Side-chain swaps in a minibinder against an LLaBIII-type specificity domain

The site posed a problem of mixed chemistry: aromatic and aliphatic side chains lay among charged groups and polar loops, so a binder had to cover nonpolar surface without stranding polar atoms. The target was a Pseudomonadota protein containing the C-terminal specificity domain of the Type ISP restriction-modification enzyme LLaBIII, and the binder was a 78-residue minibinder. All structures were modeled, and every effect on binding was computed rather than measured.

Target sequence: MQHFQTAYPNAKISKEDIFYYVYGLLHSEEYRERFADNLSKQLPRIPTVKQEADFWTFVEAGRKLGDLHVNYETVEPYAVTYKEGDLRLANVADPIAFYRVEQMKFAGKRPNLDKTTVIYNPNITMTNIPLEAYEYVVNGKSALDWVMERQCVKTDKASGIVNDANDYANETMHNPAYPLELFQRVITVSLETMKIVRSLPKLEID

Starting binder: GDGDDDDFFYLQMFEFLFEFVEEFFDDDGFEDDELVKKFKKILKFSSFFMSDESVERLREEFGDDDDSFFEFIEEFFR

This is the structural model for those sequences.
Amino acid sequence: MQHFQTAYPNAKISKEDIFYYVYGLLHSEEYRERFADNLSKQLPRIPTVKQEADFWTFVEAGRKLGDLHVNYETVEPYAVTYKEGDLRLANVADPIAFYRVEQMKFAGKRPNLDKTTVIYNPNITMTNIPLEAYEYVVNGKSALDWVMERQCVKTDKASGIVNDANDYANETMHNPAYPLELFQRVITVSLETMKIVRSLPKLEID
Amino acid sequence: GDGDDDDFFYLQMFEFLFEFVEEFFDDDGFEDDELVKKFKKILKFSSFFMSDESVERLREEFGDDDDSFFEFIEEFFR
């Protein structure tokens, strides 16, 4: 608090404002590039930006990012197309089997994968996925790559235990299509996150 | 995770947010339940984008389960 009160002596800054300032700042591409060595080796340094107007712009961006990310399960799913046509028109006798995910895959063959097309399972192939959605990178992978990696069925070699993402979808969420919808919601989250991030002002630090 | 990604960016970001908020609320105590709730929800969002190794390290550092970790955060913000 003292650090920000010294930098902006005429501003009324709350603890919530500082939280969102930090959240916005840490998403800044310029911040992440400029402080990359510190991020990999030690705790991040949080400077005050030179202009008070820019401080409030980062606060507003951080608030928008926070609201978007907190509500990721309720955002409008991105309207992908399907190779199979309109899935609502399919007469699905067994939704659990129809929507079951084992491992999502990009179309094509390495090294020429087609990331606009994701084979979800043998019944469902998503198409026209915007390539821009892969630009939201978290922990070294796009958020969409993480969804593909986590929404799967995997046997732990050491224990023999099967970790099955469909169990959460069917038993907890009561929605066999939950992993499919999550992928489409993370497309929306990724696009909107990058819009907010790329609208941030130039990083001017005291 | 090693070699092909930096699994620790969001872990480091959350550790920083904890320390930064602690510095600001040290005099007032940890009483803002709304900020803690927002932080918990953001942490849950971020957990979808971590390796299983990173999630397990987070649990080991802060406790045996997610509830212990979130209780630690609540005490921090009260």

Each trial applied one or more swaps to the template, meaning the best design up to that point. Swaps always refer to binder residues.

Trial 1 combined M13G, F20V and M50V, and predicted binding was improved. In the first helix, M13 had rested against target Y23 and L26, whereas glycine only grazed L26. The smaller V20 gave up target F4 and V22, kept I18 and gained F19. Loop position 50 retained its backbone hydrogen bond to target R150. Binder L17 newly reached target L26 and binder V21 reached target F19, suggesting that less bulk let the helix settle differently. No swap could be credited alone, and all three entered the template.

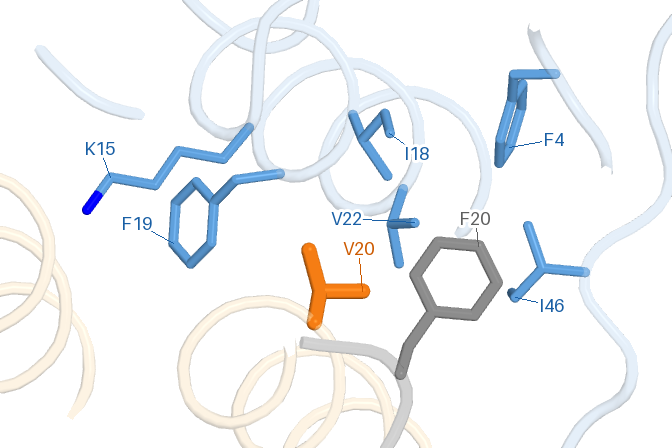
F20V among target F4, I18, F19 and V22, with the old side chain gray, the new one orange and target residues blue. The close-ups each come from a single predicted structure, whose polar contacts are dashed; the text counts only contacts that most of the models share.

Trial 2 made the swap D6E early in the first helix and left predicted binding essentially unchanged. Aspartate had lain against target N139, which the longer glutamate only brushed. That contact apparently mattered little, and the template stood.

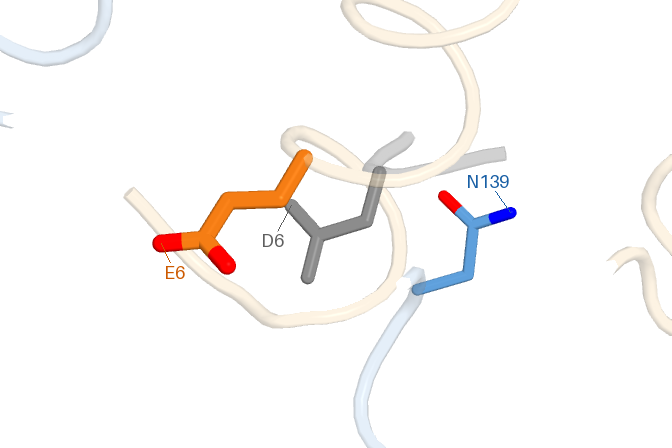
D6E beside target N139.

Trial 3, with D33Y, K44W and F48Y, ranked far worse. Loop position 33 made no lasting contact with either side chain. In the second helix, tryptophan gave up the salt bridge from K44 to target E73 for a faint touch on Y72. Y48 stayed against target R150 and formed a hydrogen bond to Q151, but left Y72 and L182. The lost charge pair and the lost nonpolar contacts were both plausible causes, and the swaps were discarded.

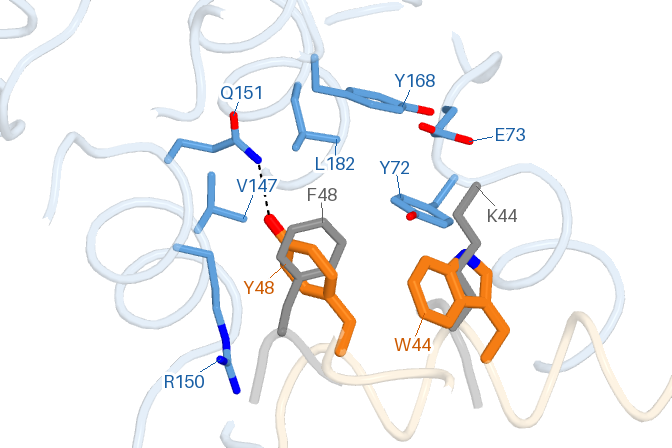
F48Y and K44W near target Y72, E73, R150, Q151 and L182.

In trial 4, L35F with S54V reduced predicted binding. L35, in the second helix, had spanned target K15, E16 and F19, while phenylalanine retained only E16. Position 54, in the third helix, stayed clear of the target. A rigid ring may have fitted less well than branched leucine, although S54V could have acted through the fold. Neither swap was kept.

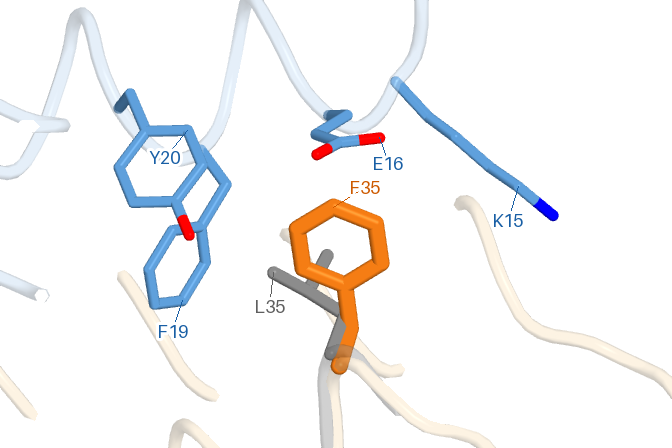
L35F near target K15, E16, F19 and Y20.

Trial 5 introduced F49I alone, and the design was predicted to bind far more weakly. Both side chains at this loop position met target V138, A143 and W146, but the backbone hydrogen bond moved from target N139 to W146. The binder shifted as a whole, with V20 losing target I18 and F24 losing target M1. The flat phenyl ring probably set the binder's position in a way that β-branched isoleucine could not, and F49 was retained.

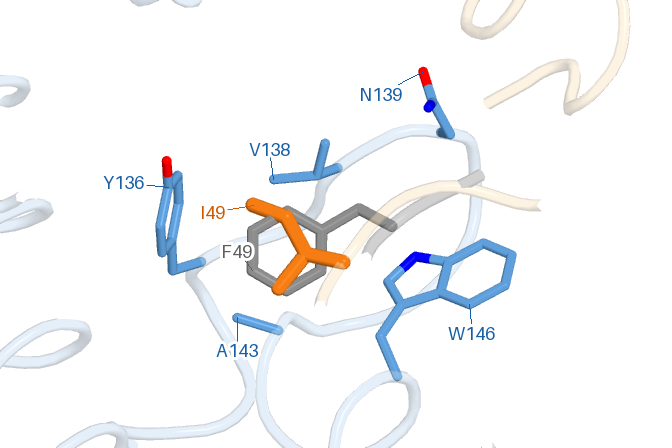
F49I among target V138, N139, A143 and W146.

With Y10W in trial 6, the design ranked higher. Tyrosine had lain along target V138 and N139, whereas tryptophan reached from the first helix to target Y23, L26 and H27. Binder L17 let go of target Y23 and L26, while binder F9 picked up L26. The broad indole ring seemed well suited to this largely aromatic and aliphatic patch, part of which M13 had once covered. Y10W joined the template.

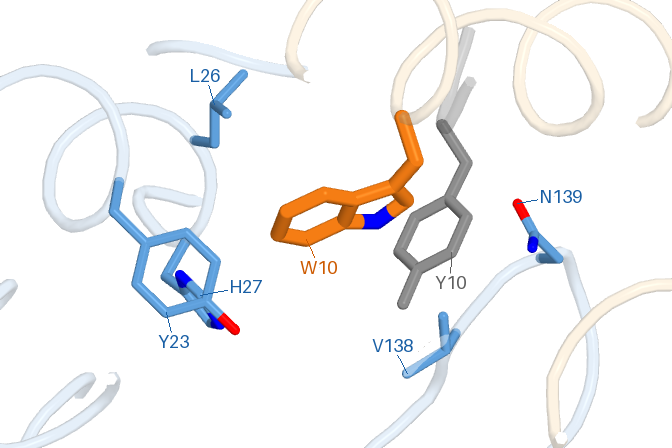
Y10W with target Y23, L26, H27, V138 and N139.

Trial 7 tested I42L, which lowered the ranking. In the second helix, leucine kept the isoleucine's contacts with target F19, Y23 and V70 and added G66, while binder L35 lost target Y20. The contacts did not clearly explain the result, but moving the branch point may have spoiled a close fit. I42 stayed.

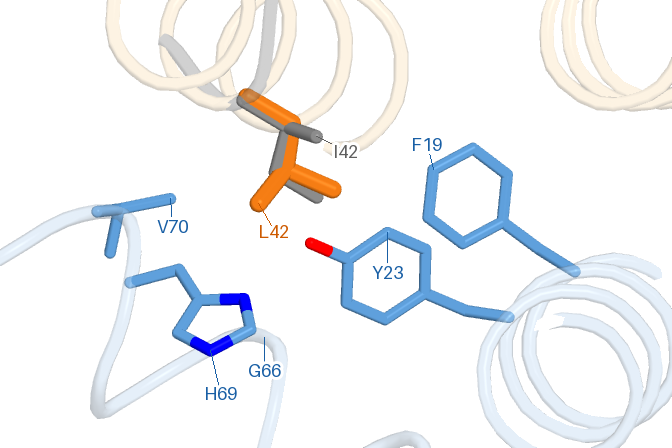
I42L among target F19, Y23, G66 and V70.

For F48L in trial 8, predicted binding was about the same. Leucine reached target Y72 and L182 just as phenylalanine had, which suggested that this position needed nonpolar bulk but not necessarily a ring. The template was not altered.

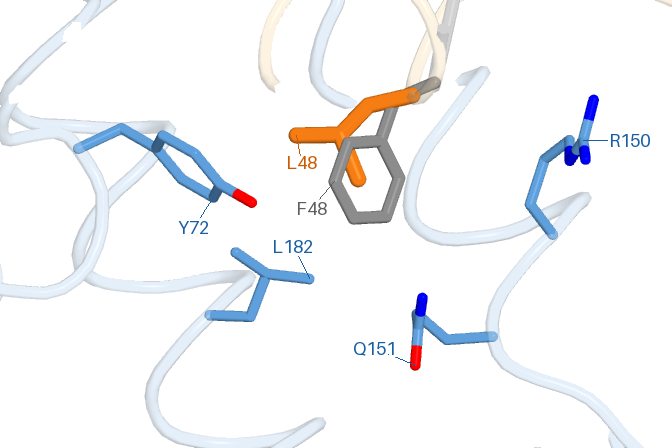
F48L beside target Y72 and L182.

Trial 9 brought together D28S, I42L and D67E and ranked far lower. L42 again added target G66, and binder loop positions 28 and 67 lay away from the target before and after. Binder K38 lost its hydrogen bond to target Y20, and binder D52 its salt bridge to target R150. The drop exceeded that for I42L alone, so the loop swaps may have acted indirectly. None was adopted.

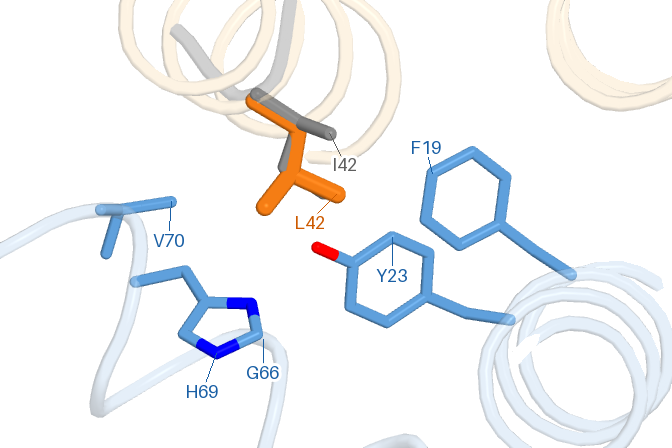
I42L with target F19, Y23, G66, H69 and V70.

The design in trial 10 carried D7N, F8A and K38V and was predicted to bind more weakly. In the first helix, N7 turned a marginal contact with target N139 into hydrogen bonding, while position 8 remained out of contact. In the second, K38 had hydrogen-bonded to target Y20, lain against V70 and paired with target D67, but valine reached only F19. Losing the long, charged side chain may have outweighed the gain at N139, and the set was dropped.

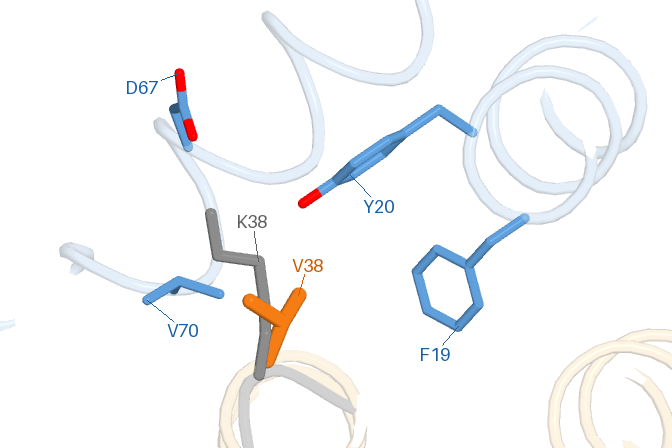
K38V near target F19, Y20, D67 and V70.

Trial 11 paired I42L with F49I and reduced predicted binding. L42 added target G66 as before. I49 kept target V138 and A143 but no longer lay against W146, to which its backbone hydrogen bond again moved from N139. Binder V20 and F24 once more lost target I18 and M1. Each swap had ranked lower on its own, and the pair was also rejected.

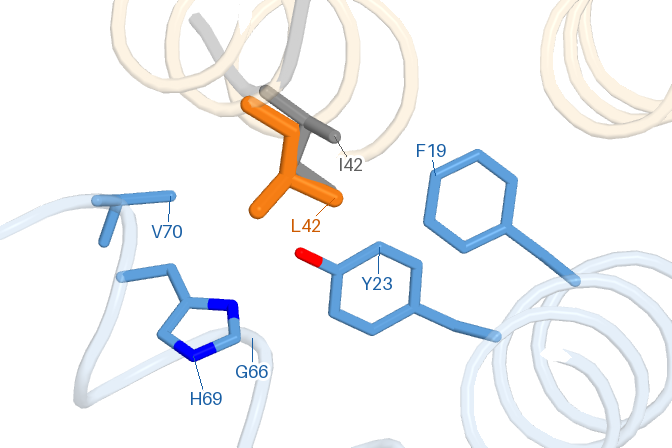
I42L near target F19, Y23, G66 and V70.

Trial 12, comprising D6E, F8A and L35F, ranked much worse. E6 lay against target N139, and position 8 still met nothing. F35 held target E16, F19 and Y20 but lost K15, and the salt bridge from binder D33 to target K15 disappeared too. This echoed trial 4 in pointing to a poor fit for the ring, although F8A might have disturbed the binder's own structure. The template remained as it was.

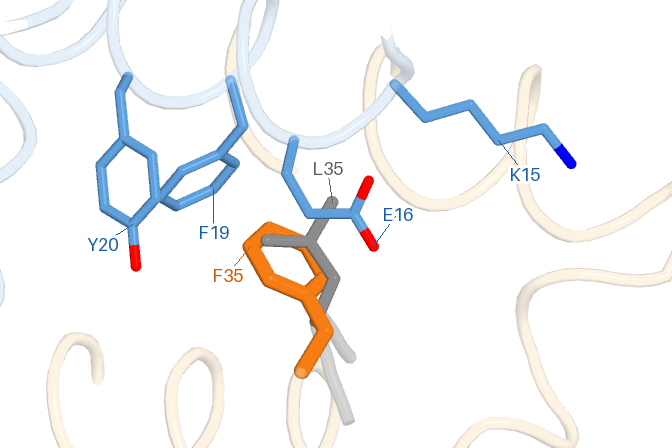
L35F beside target K15, E16, F19 and Y20.

In trial 13, F25E and F39A sharply reduced predicted binding. Loop residue F25 had leaned on target K15, whereas glutamate found no regular partner. In the second helix, A39 still touched target F19 but offered only a methyl group in place of a ring. Binder V20, F24 and D33 lost target I18, M1 and K15, respectively. Either swap could have loosened this end of the interface, and the pair was set aside.

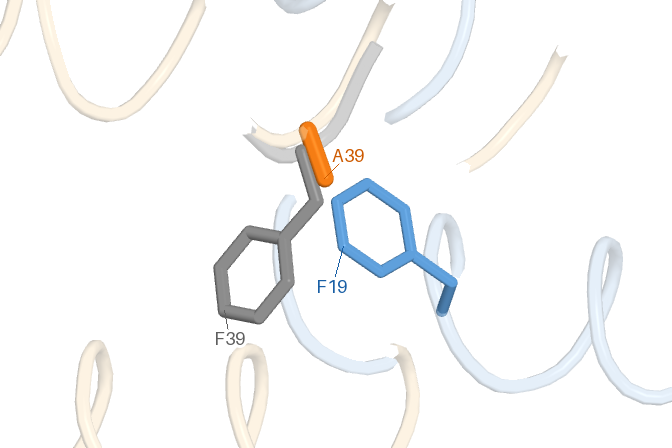
F39A beside target F19.

Trial 14 applied D6E to the template that now contained W10, and the ranking was effectively unchanged. Where aspartate had only skimmed the target, glutamate formed a salt bridge with target R32 and hydrogen bonds to the backbone of target N139 and G140. Such peripheral polar contacts may barely repay the cost of displacing water. D6 was kept.

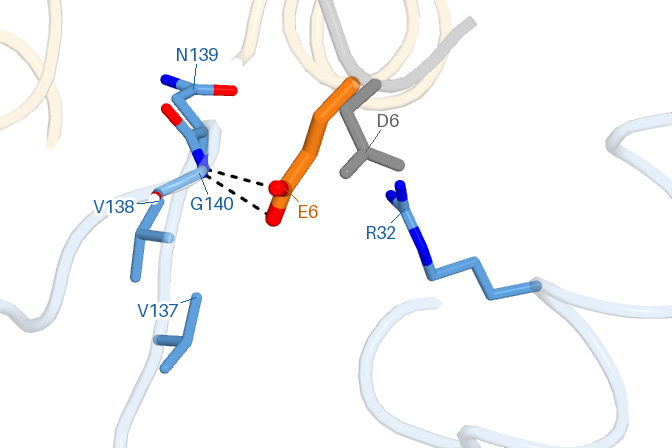
D6E near target R32, N139 and G140.

L35Q and V50W, in trial 15, gave a design predicted to bind much more weakly. Of the leucine's target partners, K15, E16, F19 and Y20, glutamine kept only E16. W50 preserved the backbone bond to target R150, but the salt bridges from binder D33 and D52 were lost. A polar amide was probably a poor cover for target F19, though the bulky tryptophan could also have contributed. Both were discarded.

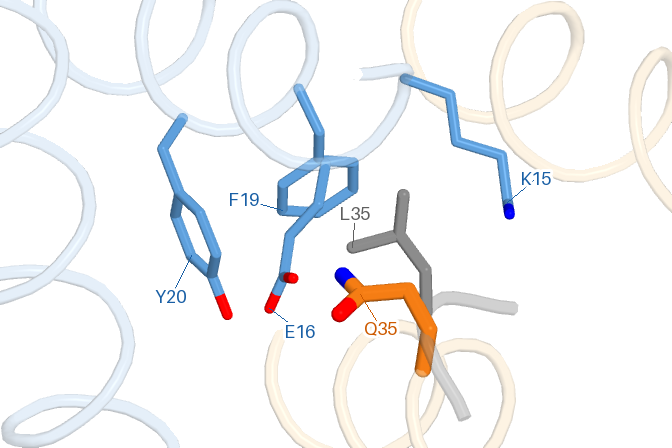
L35Q with target K15, E16, F19 and Y20.

Trial 16 joined F25E with F48L, and predicted binding was improved. E25 again gave up target K15, and L48 maintained target Y72 and L182, so the contacts offered no clear explanation. Because F48L alone had been neutral, the gain probably came from F25E or from the combination. The result also made F39A the likelier cause of the drop in trial 13. Both swaps entered the template.

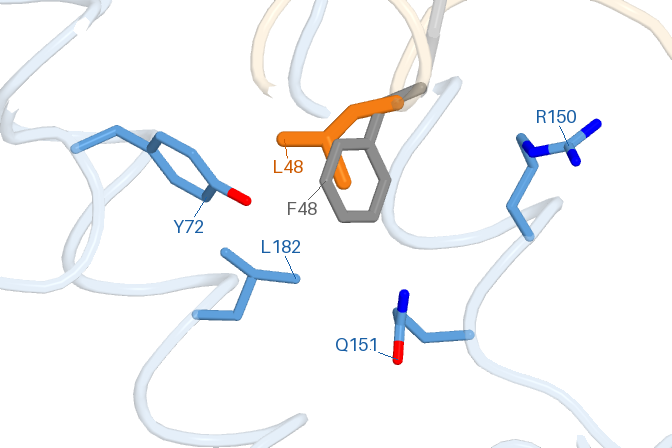
F48L near target Y72, R150, Q151 and L182.

Trial 17 combined D6E, F16A and L35Q and ranked far lower. E6 paired with target R32. In the first helix, F16 had covered target V22 and I46, while alanine scarcely reached I46. Q35 formed a hydrogen bond to target Y20 but lost K15 and F19, and binder W10 lost target Y23. Since D6E had been neutral on earlier templates, the loss of nonpolar surface at positions 16 and 35 was the likelier cause. None of the swaps was kept.

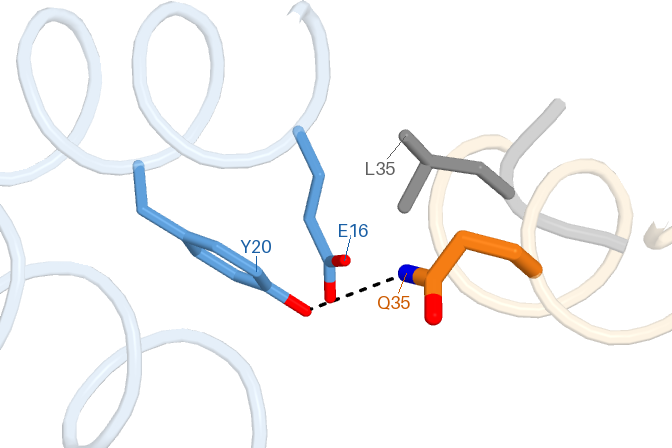
L35Q near target E16 and Y20, with the old binder laid onto the new pose.

The best design overall came from trial 16 and carried Y10W, M13G, F20V, F25E, F48L and M50V. It ranked far better than the starting binder, and its interface was predicted with confidence.

Final binder: GDGDDDDFFWLQGFEFLFEVVEEFEDDDGFEDDELVKKFKKILKFSSLFVSDESVERLREEFGDDDDSFFEFIEEFFR

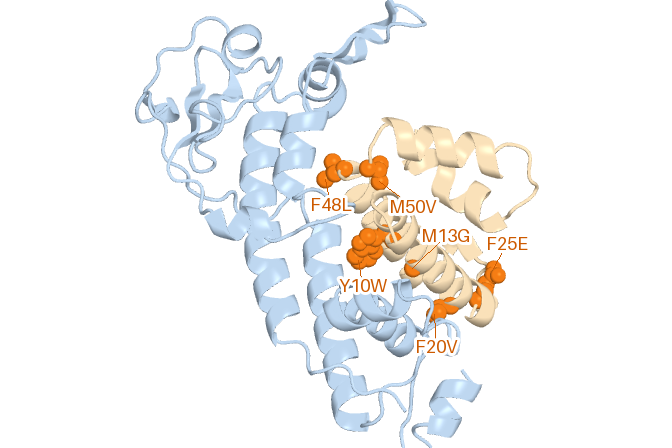
The final complex, with the target pale blue, the binder pale orange and side chains that differ from the start as orange spheres.

Taken together, the predictions favored a nonpolar interface with closely matched shapes. Single swaps gave the clearest evidence: tryptophan at binder position 10 against target Y23, L26 and H27; isoleucine at 42 against target F19, Y23 and V70; and phenylalanine at 49 against target V138, A143 and W146. Position 48 accepted leucine or phenylalanine beside target Y72 and L182. Combined swaps supported, less directly, F16 against target V22 and I46, L35 and F39 against target F19, and smaller side chains at 13 and 20.

Around this core, the favored design kept binder K38 hydrogen-bonded to target Y20, K44 paired with target E73, D33 with target K15, and D52 with target R150 and K154. The predictions disfavored leucine at 42 and isoleucine at 49 and, with less certainty, a ring or amide at 35, alanine at 16 or 39, and removal of the lysines at 38 and 44. Extra polar contacts from position 6 brought no predicted benefit.